Student: The target is large ribosomal subunit protein uL22 from Coxiella burnetii, with this sequence: MEVAAKLKYARISAQKARLVADQVRGLGAEQAVNLLRFSNKKAAALMKKVLDSAIANAEHNEGADIDELKVSTVMVDEGPSARRFHARARGRANQILKRTCHITVKVSDSQVEND

The starting nanobody is: EVQLVESGGGLVQPGGSLRLSCAASGFTFNLLDTIHWVRRAPGKGEELVARLILLVGKTYYADSVKGRFTISADISKNTAYLQMNSLRVEDTAVYYCARRESRRARRSRDGYFLHWGQGTLVTVSS

Backbone model:
């Protein structure tokens, strides 16, 4: 069984999110939650929201056993970037780029215990 | 021996409040457990009232009690709680605490088992 949760338009760059994704990919659900809970990175807080939802969906919707869940997939896709133009003292405009990304977390249990 | 013991039931007037407790003995709640409150009213089957997923702190409530009931747990006291506010006559039931033992899943997607307490009676009557 595999269950996903997704956060679209996260206000963080894909690069920063991928660094955190690499830390949790493949971990057991409890280990991943604890790693993210005690991290002070902004990307970790956003990742934890997605992970918590995936775990809750797996337990609530599929009856999954939480101690058998692992983080099977973490995908980070670049989202749209917002461009803003600000006037400066000499009348020049600067482009400011606000990056977003989409974070997908999938959790799965072992299929070996299937009857 | 593994037991869940519910307490805090009784007779209460409509609009009143009660707090149910579920004390675990013979085992300790851990973050991998899921805690349930289930009720059985006369003439009805079992109704899931509330669920708490300890690892992530997420809760689920039946529509009939949403906004009035709150599930919580204090792991240091090995006890779960159901706070019931704005009680109605239709809330009259035997309330059971149940634990899904996370290390015991054995079968298909429905392959977990709930361990139940004896229940505590809540009567809401004017």
């Amino acid at each position: 069984m595999e269950v996903a949760a997704k956060l679209k338009y996260a206000r963080i760059s894909a690069q920063k999110a991928r660094l955190v994704a690499d830390q949790v990919r493949g971990l057991g659900a409890e280990q991943a939650v604890n790693l993210l809970r005690f991290s002070n990175k902004k990307a970790a807080a956003l990742m934890k929201k997605v992970l918590d939802s995936a775990i809750a969906n797996a337990e609530h919707n599929e009856g999954a056993d939480i101690d058998e869940l692992k983080v099977s997939t973490v995908m980070v896709d670049e989202g749209p970037s917002a461009r803003r133009f600000h006037a400066r003292a000499r009348g020049r405009a600067n482009q400011i780029l606000k990056r977003t990304c989409h974070i997908t977390v999938k959790v799965s249990d072992s299929q070996v215990e299937n009857d | 021996e593994v037991q869940l013991v519910e307490s805090g039931g009784g007779l209460v007037q409509p609009g009143g409040s009660l707090r149910l407790s579920c004390a675990a003995s013979g085992f300790t709640f851990n973050l991998l457990d899921t805690i349930h409150w289930v009720r059985r009213a006369p003439g009805k089957g079992e109704e899931l009232v509330a669920r708490l997923i300890l690892l992530v702190g997420k809760t689920y409530y039946a529509d009939s009690v949403k906004g009035r009931f709150t599930i919580s747990a204090d792991i240091s006291k090995n006890t779960a709680y159901l706070q019931m506010n704005s009680l109605r006559v239709e809330d009259t039931a035997v309330y059971y605490c149940a634990r899904r033992e996370s290390r015991r899943a054995r079968r298909s997607r429905d392959g977990y088992f709930l361990h139940w307490g004896q229940g505590t009676l809540v009567t809401v009557s004017s």

Every structure and change in binding here is a computed prediction rather than a measurement.

With residues numbered sequentially along each chain, does changing the binder's leucine 32 to lysine and glutamate 101 to arginine compromise recognition of the target?

Tutor: No, predicted recognition is about the same, so the starting design remains the current lead. In CDR1, Leu32 rests against the target's Glu30 and Asp67, and Lys32 forms salt bridges with both. Arg101 in CDR3 only grazes target Asp65, while the glutamate has no stable contact. Binder Arg100 and Arg103 each lose a hydrogen bond, which may offset the new charge pairs.

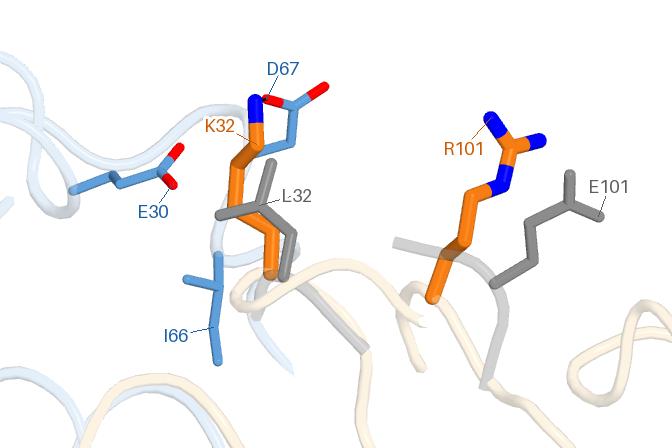
Leucine 32 to lysine and glutamate 101 to arginine, with old side chains in gray, new ones in orange, and target Glu30, Ile66 and Asp67 in blue. The close-ups each come from a single predicted structure, whose polar contacts are dashed; the text goes by what most predictions agree on, which may be fewer bonds.

Student: Does serine 102 to arginine weaken or strengthen the association?

Tutor: It strengthens the predicted association, and this design becomes the current lead. Ser102 in CDR3 simply lies against target Asp67, whereas arginine's positive charge allows a salt bridge. The neighboring binder Arg103 trades a backbone hydrogen bond to Asp67 for a salt bridge with target Asp109. Better charge matching on this acidic surface probably explains the gain.

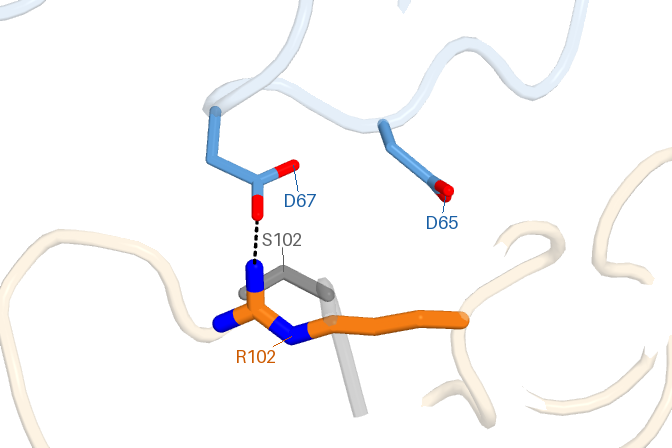
Serine 102 to arginine beside target Asp65 and Asp67, with the old binder laid onto the new pose.

Student: Should leucine 55 to tryptophan go into the affinity-maturation round?

Tutor: No; it is predicted to undermine binding severely. Leu55 in CDR2 nestles against the target's helical residues Ala29, Glu30 and Val33, and its backbone hydrogen-bonds to Arg37. With tryptophan, the binder has no reliable placement. The double ring is likely too bulky for a site that accommodates leucine.

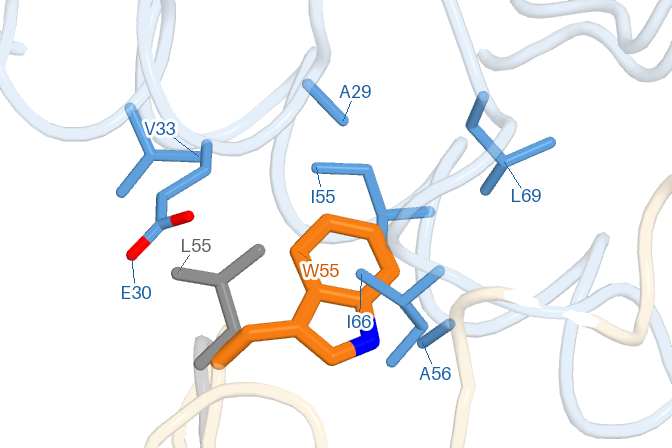
Leucine 55 to tryptophan, overlaid on the earlier pose, with target Ala29, Glu30, Val33 and Ile55.

Student: Does arginine 102 to tyrosine render the binder less effective?

Tutor: Yes, it is expected to bind less effectively, so Arg102 stays. Tyrosine leans on target Asp65 but cannot replace the salt bridge to Asp67. The pose shifts, and binder Arg103 loses its backbone hydrogen bond to Asp65 and its salt bridge with Asp109. A neutral ring seems a poor exchange for positive charge here.

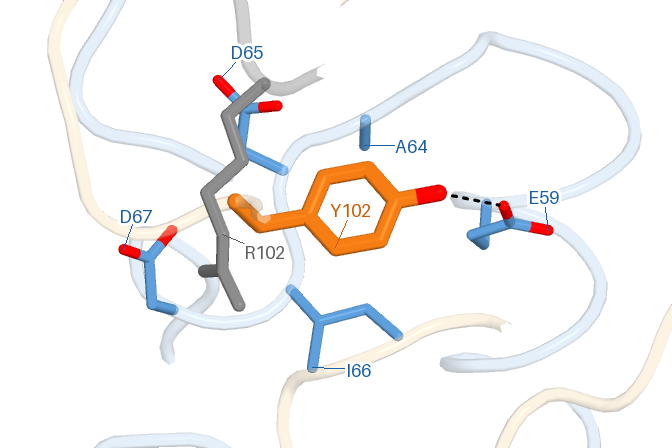
Arginine 102 to tyrosine, with target Asp65, Ile66 and Asp67.

Student: Could leucine 55 to proline, together with aspartate 110 to phenylalanine, cost the binder some of its grip?

Tutor: Yes, the modelled grip loosens greatly, and no convincing complex emerges. Proline constrains the backbone and might disrupt both Leu55's packing and its hydrogen bond to target Arg37. Asp110 in CDR3 has no lasting target contact in the current lead, but the substitutions come together, so neither can be blamed alone.

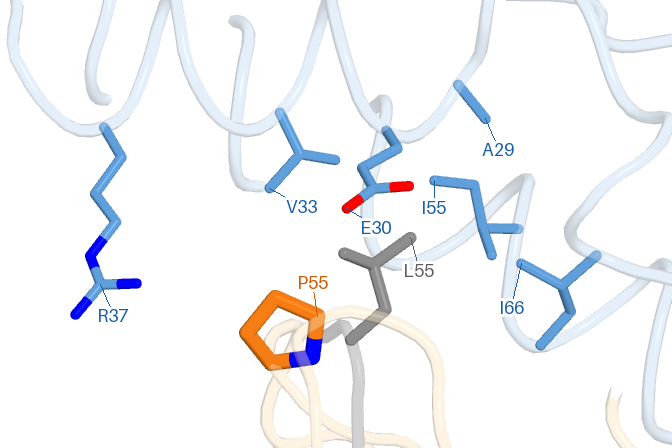
Leucine 55 to proline, with target Ala29, Glu30, Val33 and Arg37.

Student: Is the valine 56 to lysine design an improvement over the current lead?

Tutor: No, it is a large step backward in predicted binding. Val56 in CDR2 sits against Asp52 and Ile55 on a target helix. Lysine might look like a partner for that aspartate, yet the design cannot be placed with confidence. Compact, nonpolar packing may matter more here than an opposite charge.

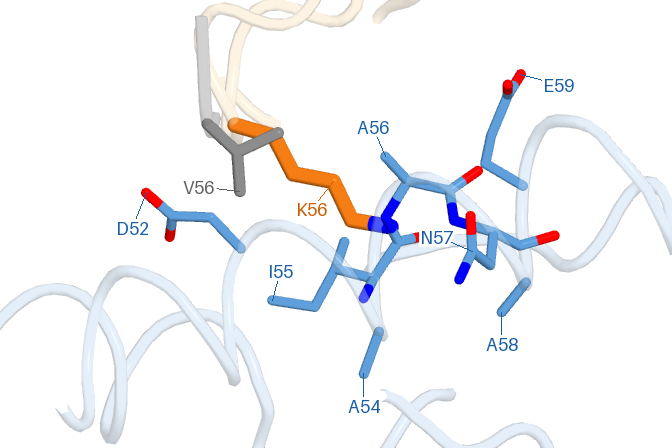
Valine 56 to lysine, overlaid on the earlier pose, with target Asp52, Ile55 and Ala56.

Student: Does isoleucine 53 to valine compromise recognition?

Tutor: Yes, computed recognition suffers. Ile53 in CDR2 presses against target Ala56 and Glu59, while valine, one carbon shorter, only brushes Glu59 and Ile66. Binder Tyr60 gains contact with Ala56, but apparently that cannot make up for the lost reach.

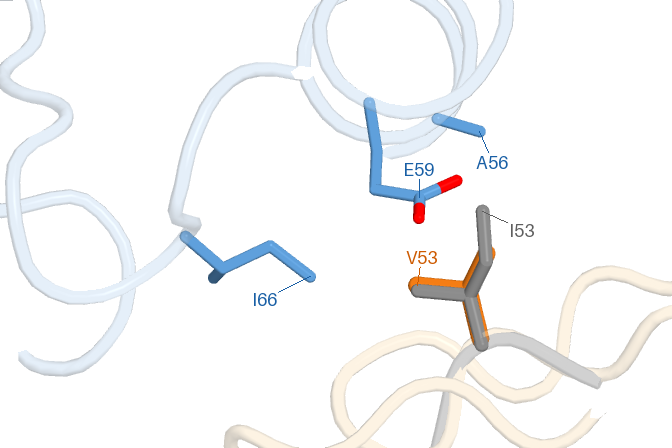
Isoleucine 53 to valine, with target Ala56, Glu59 and Ile66.

Student: Does arginine 103 to valine weaken or strengthen the association?

Tutor: It weakens it in the prediction. Arg103 lies along the target's loop residues Ala64 and Asp65 and reaches Asp109 for a salt bridge. Valine keeps only the backbone hydrogen bond to Asp65, suggesting that the long, charged side chain contributes something the backbone cannot.

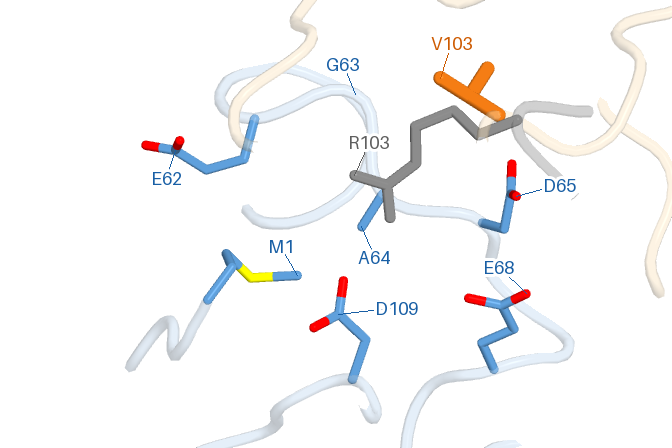
Arginine 103 to valine, with target Ala64, Asp65 and Asp109.

Student: Should isoleucine 53 to aspartate go forward into affinity maturation?

Tutor: No; it is expected to undermine binding badly. Isoleucine's contacts with target Ala56 and Glu59 give way to an uncertain pose. Aspartate removes nonpolar surface and would put a negative charge near Glu59, and either effect could be responsible.

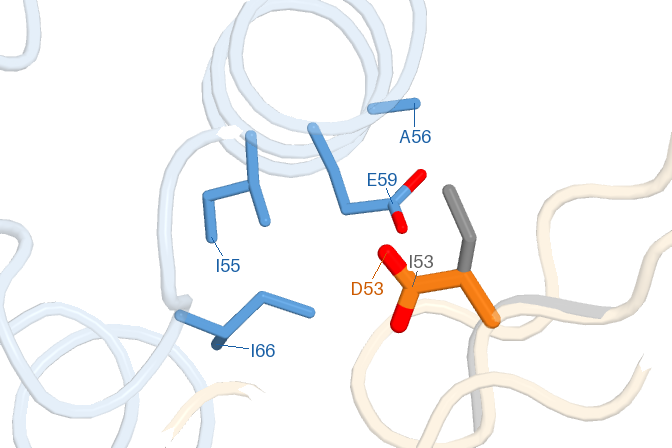
Isoleucine 53 to aspartate, overlaid on the earlier pose, with target Ala56 and Glu59.

Student: Do threonine 34 to serine and tyrosine 112 to lysine make the binder less effective?

Tutor: No, it is predicted to bind far more effectively, and both substitutions join Arg102 in the current lead. Ser34 in CDR1 keeps threonine's hydrogen bond to target Glu59 but loses the packing against it. Position 112 in CDR3 makes no consistent target contact with either side chain. These contacts do not explain the gain, and neither substitution can take the credit alone.

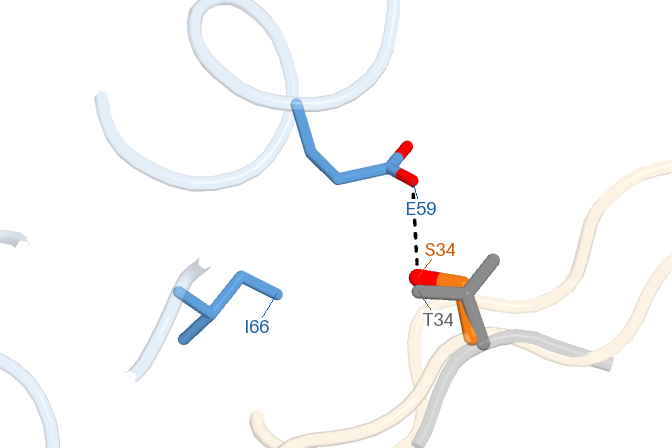
Threonine 34 to serine, with target Glu59 and Ile66.

Student: Could valine 56 to histidine cost the binder some grip?

Tutor: Yes, the predicted grip loosens sharply, leaving no dependable pose. Where valine fits against target Asp52 and Ile55, histidine brings a larger, more polar ring. As with lysine, size or polarity may spoil the fit.

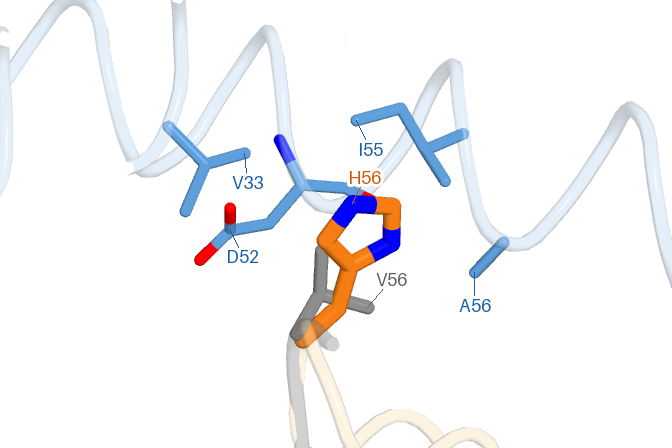
Valine 56 to histidine, overlaid on the earlier pose, with target Val33, Asp52 and Ile55.

Student: Is the arginine 51 to threonine design an improvement over the current lead?

Tutor: Yes, it improves computed binding and becomes the current lead. Arg51 in CDR2 forms a salt bridge with target Glu59 and a hydrogen bond to His60, whereas threonine hardly reaches Glu59. Binder His36 now hydrogen-bonds to Glu59, Ser34 switches from hydrogen bonding to packing against it, and binder Arg109 loses a salt bridge with target Glu62. The smaller residue may let its neighbors settle better around Glu59, though the contacts alone hardly foretell a gain.

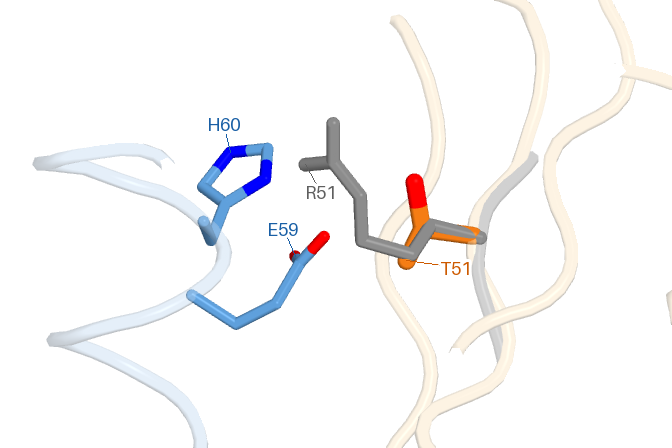
Arginine 51 to threonine, with target Glu59 and His60.

Student: Does valine 56 to arginine compromise recognition?

Tutor: Yes, predicted recognition is severely compromised, and the binder's position becomes uncertain. Arginine could in principle pair with target Asp52, but like lysine and histidine it is larger and more polar than valine. The spot beside target Ile55 seems to prefer a small hydrophobic group.

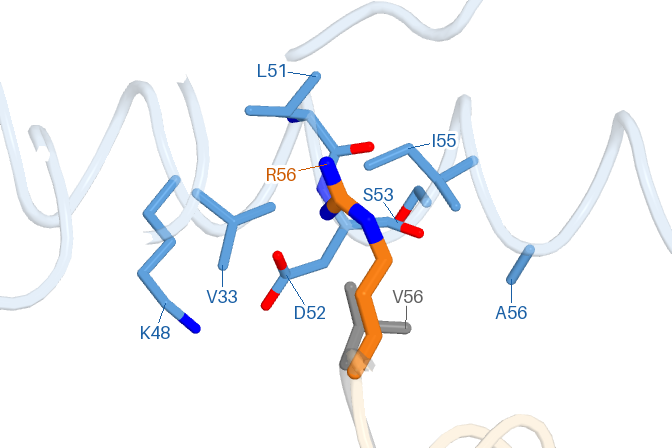
Valine 56 to arginine, overlaid on the earlier pose, with target Lys48, Asp52 and Ile55.

Student: Does combining isoleucine 53 to tyrosine with arginine 103 to tyrosine weaken or strengthen the association?

Tutor: It greatly weakens the modelled association, with no trustworthy pose to inspect. Tyr53 might crowd target Ala56, where isoleucine fits. Tyr103 cannot form the salt bridges that arginine now makes with target Asp109 and Glu113. How much each substitution contributes is unresolved.

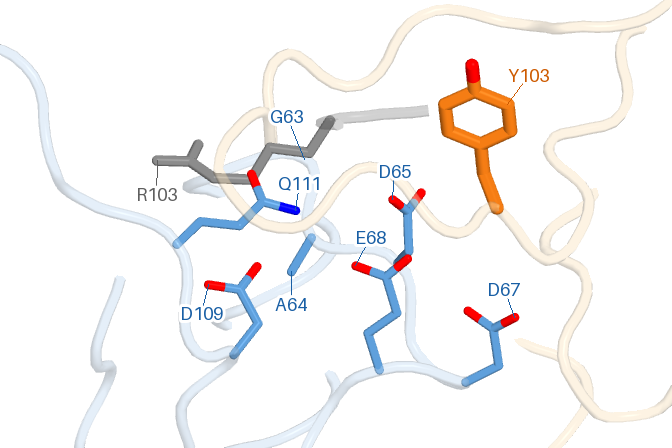
Arginine 103 to tyrosine, overlaid on the earlier pose, with target Ala64, Asp65 and Asp109.

Student: Should arginine 100 to tyrosine go into the affinity-maturation round?

Tutor: No; predicted binding falls steeply. Arg100 in CDR3 holds target Glu59 through a salt bridge and a hydrogen bond to its backbone, and also rests on Gly63. Tyrosine merely skims Gly63. Binder Ser34 regains its hydrogen bond to Glu59, but His36 loses its own, and Arg103 loses the bridge to target Asp109. Arg100 therefore looks like an anchor for the surrounding network.

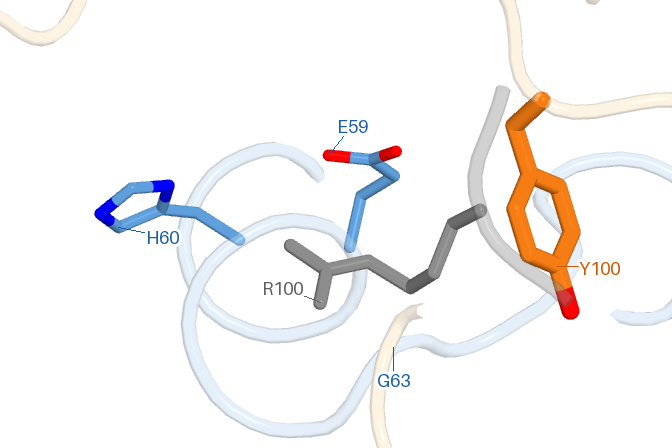
Arginine 100 to tyrosine, with target Glu59, His60 and Gly63.

Student: Does arginine 104 to isoleucine render the binder less effective?

Tutor: No, it is expected to bind about equally well, and the current lead stays. Arg104 in CDR3 has only glancing contact with target Asp65, Glu68 and Gln111, and isoleucine just brushes Asp65. This arginine appears to have little to lose.

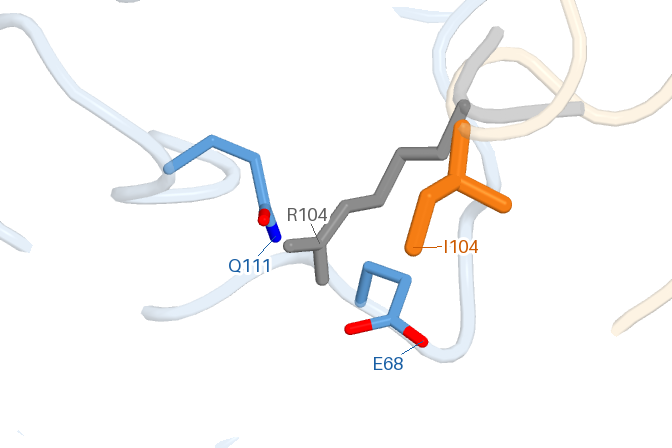
Arginine 104 to isoleucine, with target Glu68 and Gln111.

Student: Which design comes out best overall?

Tutor: The one carrying threonine 34 to serine, arginine 51 to threonine, serine 102 to arginine and tyrosine 112 to lysine. Its interface is confidently modelled, and its predicted binding is far better than the starting design's. Its sequence is: EVQLVESGGGLVQPGGSLRLSCAASGFTFNLLDSIHWVRRAPGKGEELVATLILLVGKTYYADSVKGRFTISADISKNTAYLQMNSLRVEDTAVYYCARRERRRARRSRDGKFLHWGQGTLVTVSS

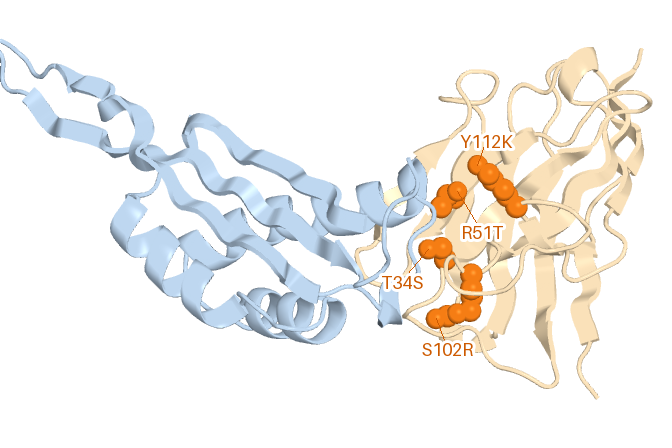
The whole final complex, with the target in pale blue, the binder in pale orange, and side chains that differ from the start as orange spheres.

Student: What does this target want from a binder?

Tutor: The predictions favor aliphatic side chains of the right size against the target's helices: binder Ile53 on Ala56, Leu55 on Glu30 and Val33, and Val56 on Asp52 and Ile55. They also favor CDR3 arginines that reach acidic target residues: Arg100 to Glu59, Arg102 to Asp65, Asp67 and Glu68, and Arg103 to Asp109 and Glu113. Near target Glu59, they prefer threonine to arginine at binder position 51, while Ser34 and Lys112 are supported only as a pair.

They argue against shortening Ile53 or making it acidic, putting a bulky ring at 55, placing large polar residues at 56, or replacing those three arginines with neutral side chains. Extra positive charge is no guarantee, since the design with Lys32 and Arg101 gains salt bridges without improving predicted binding.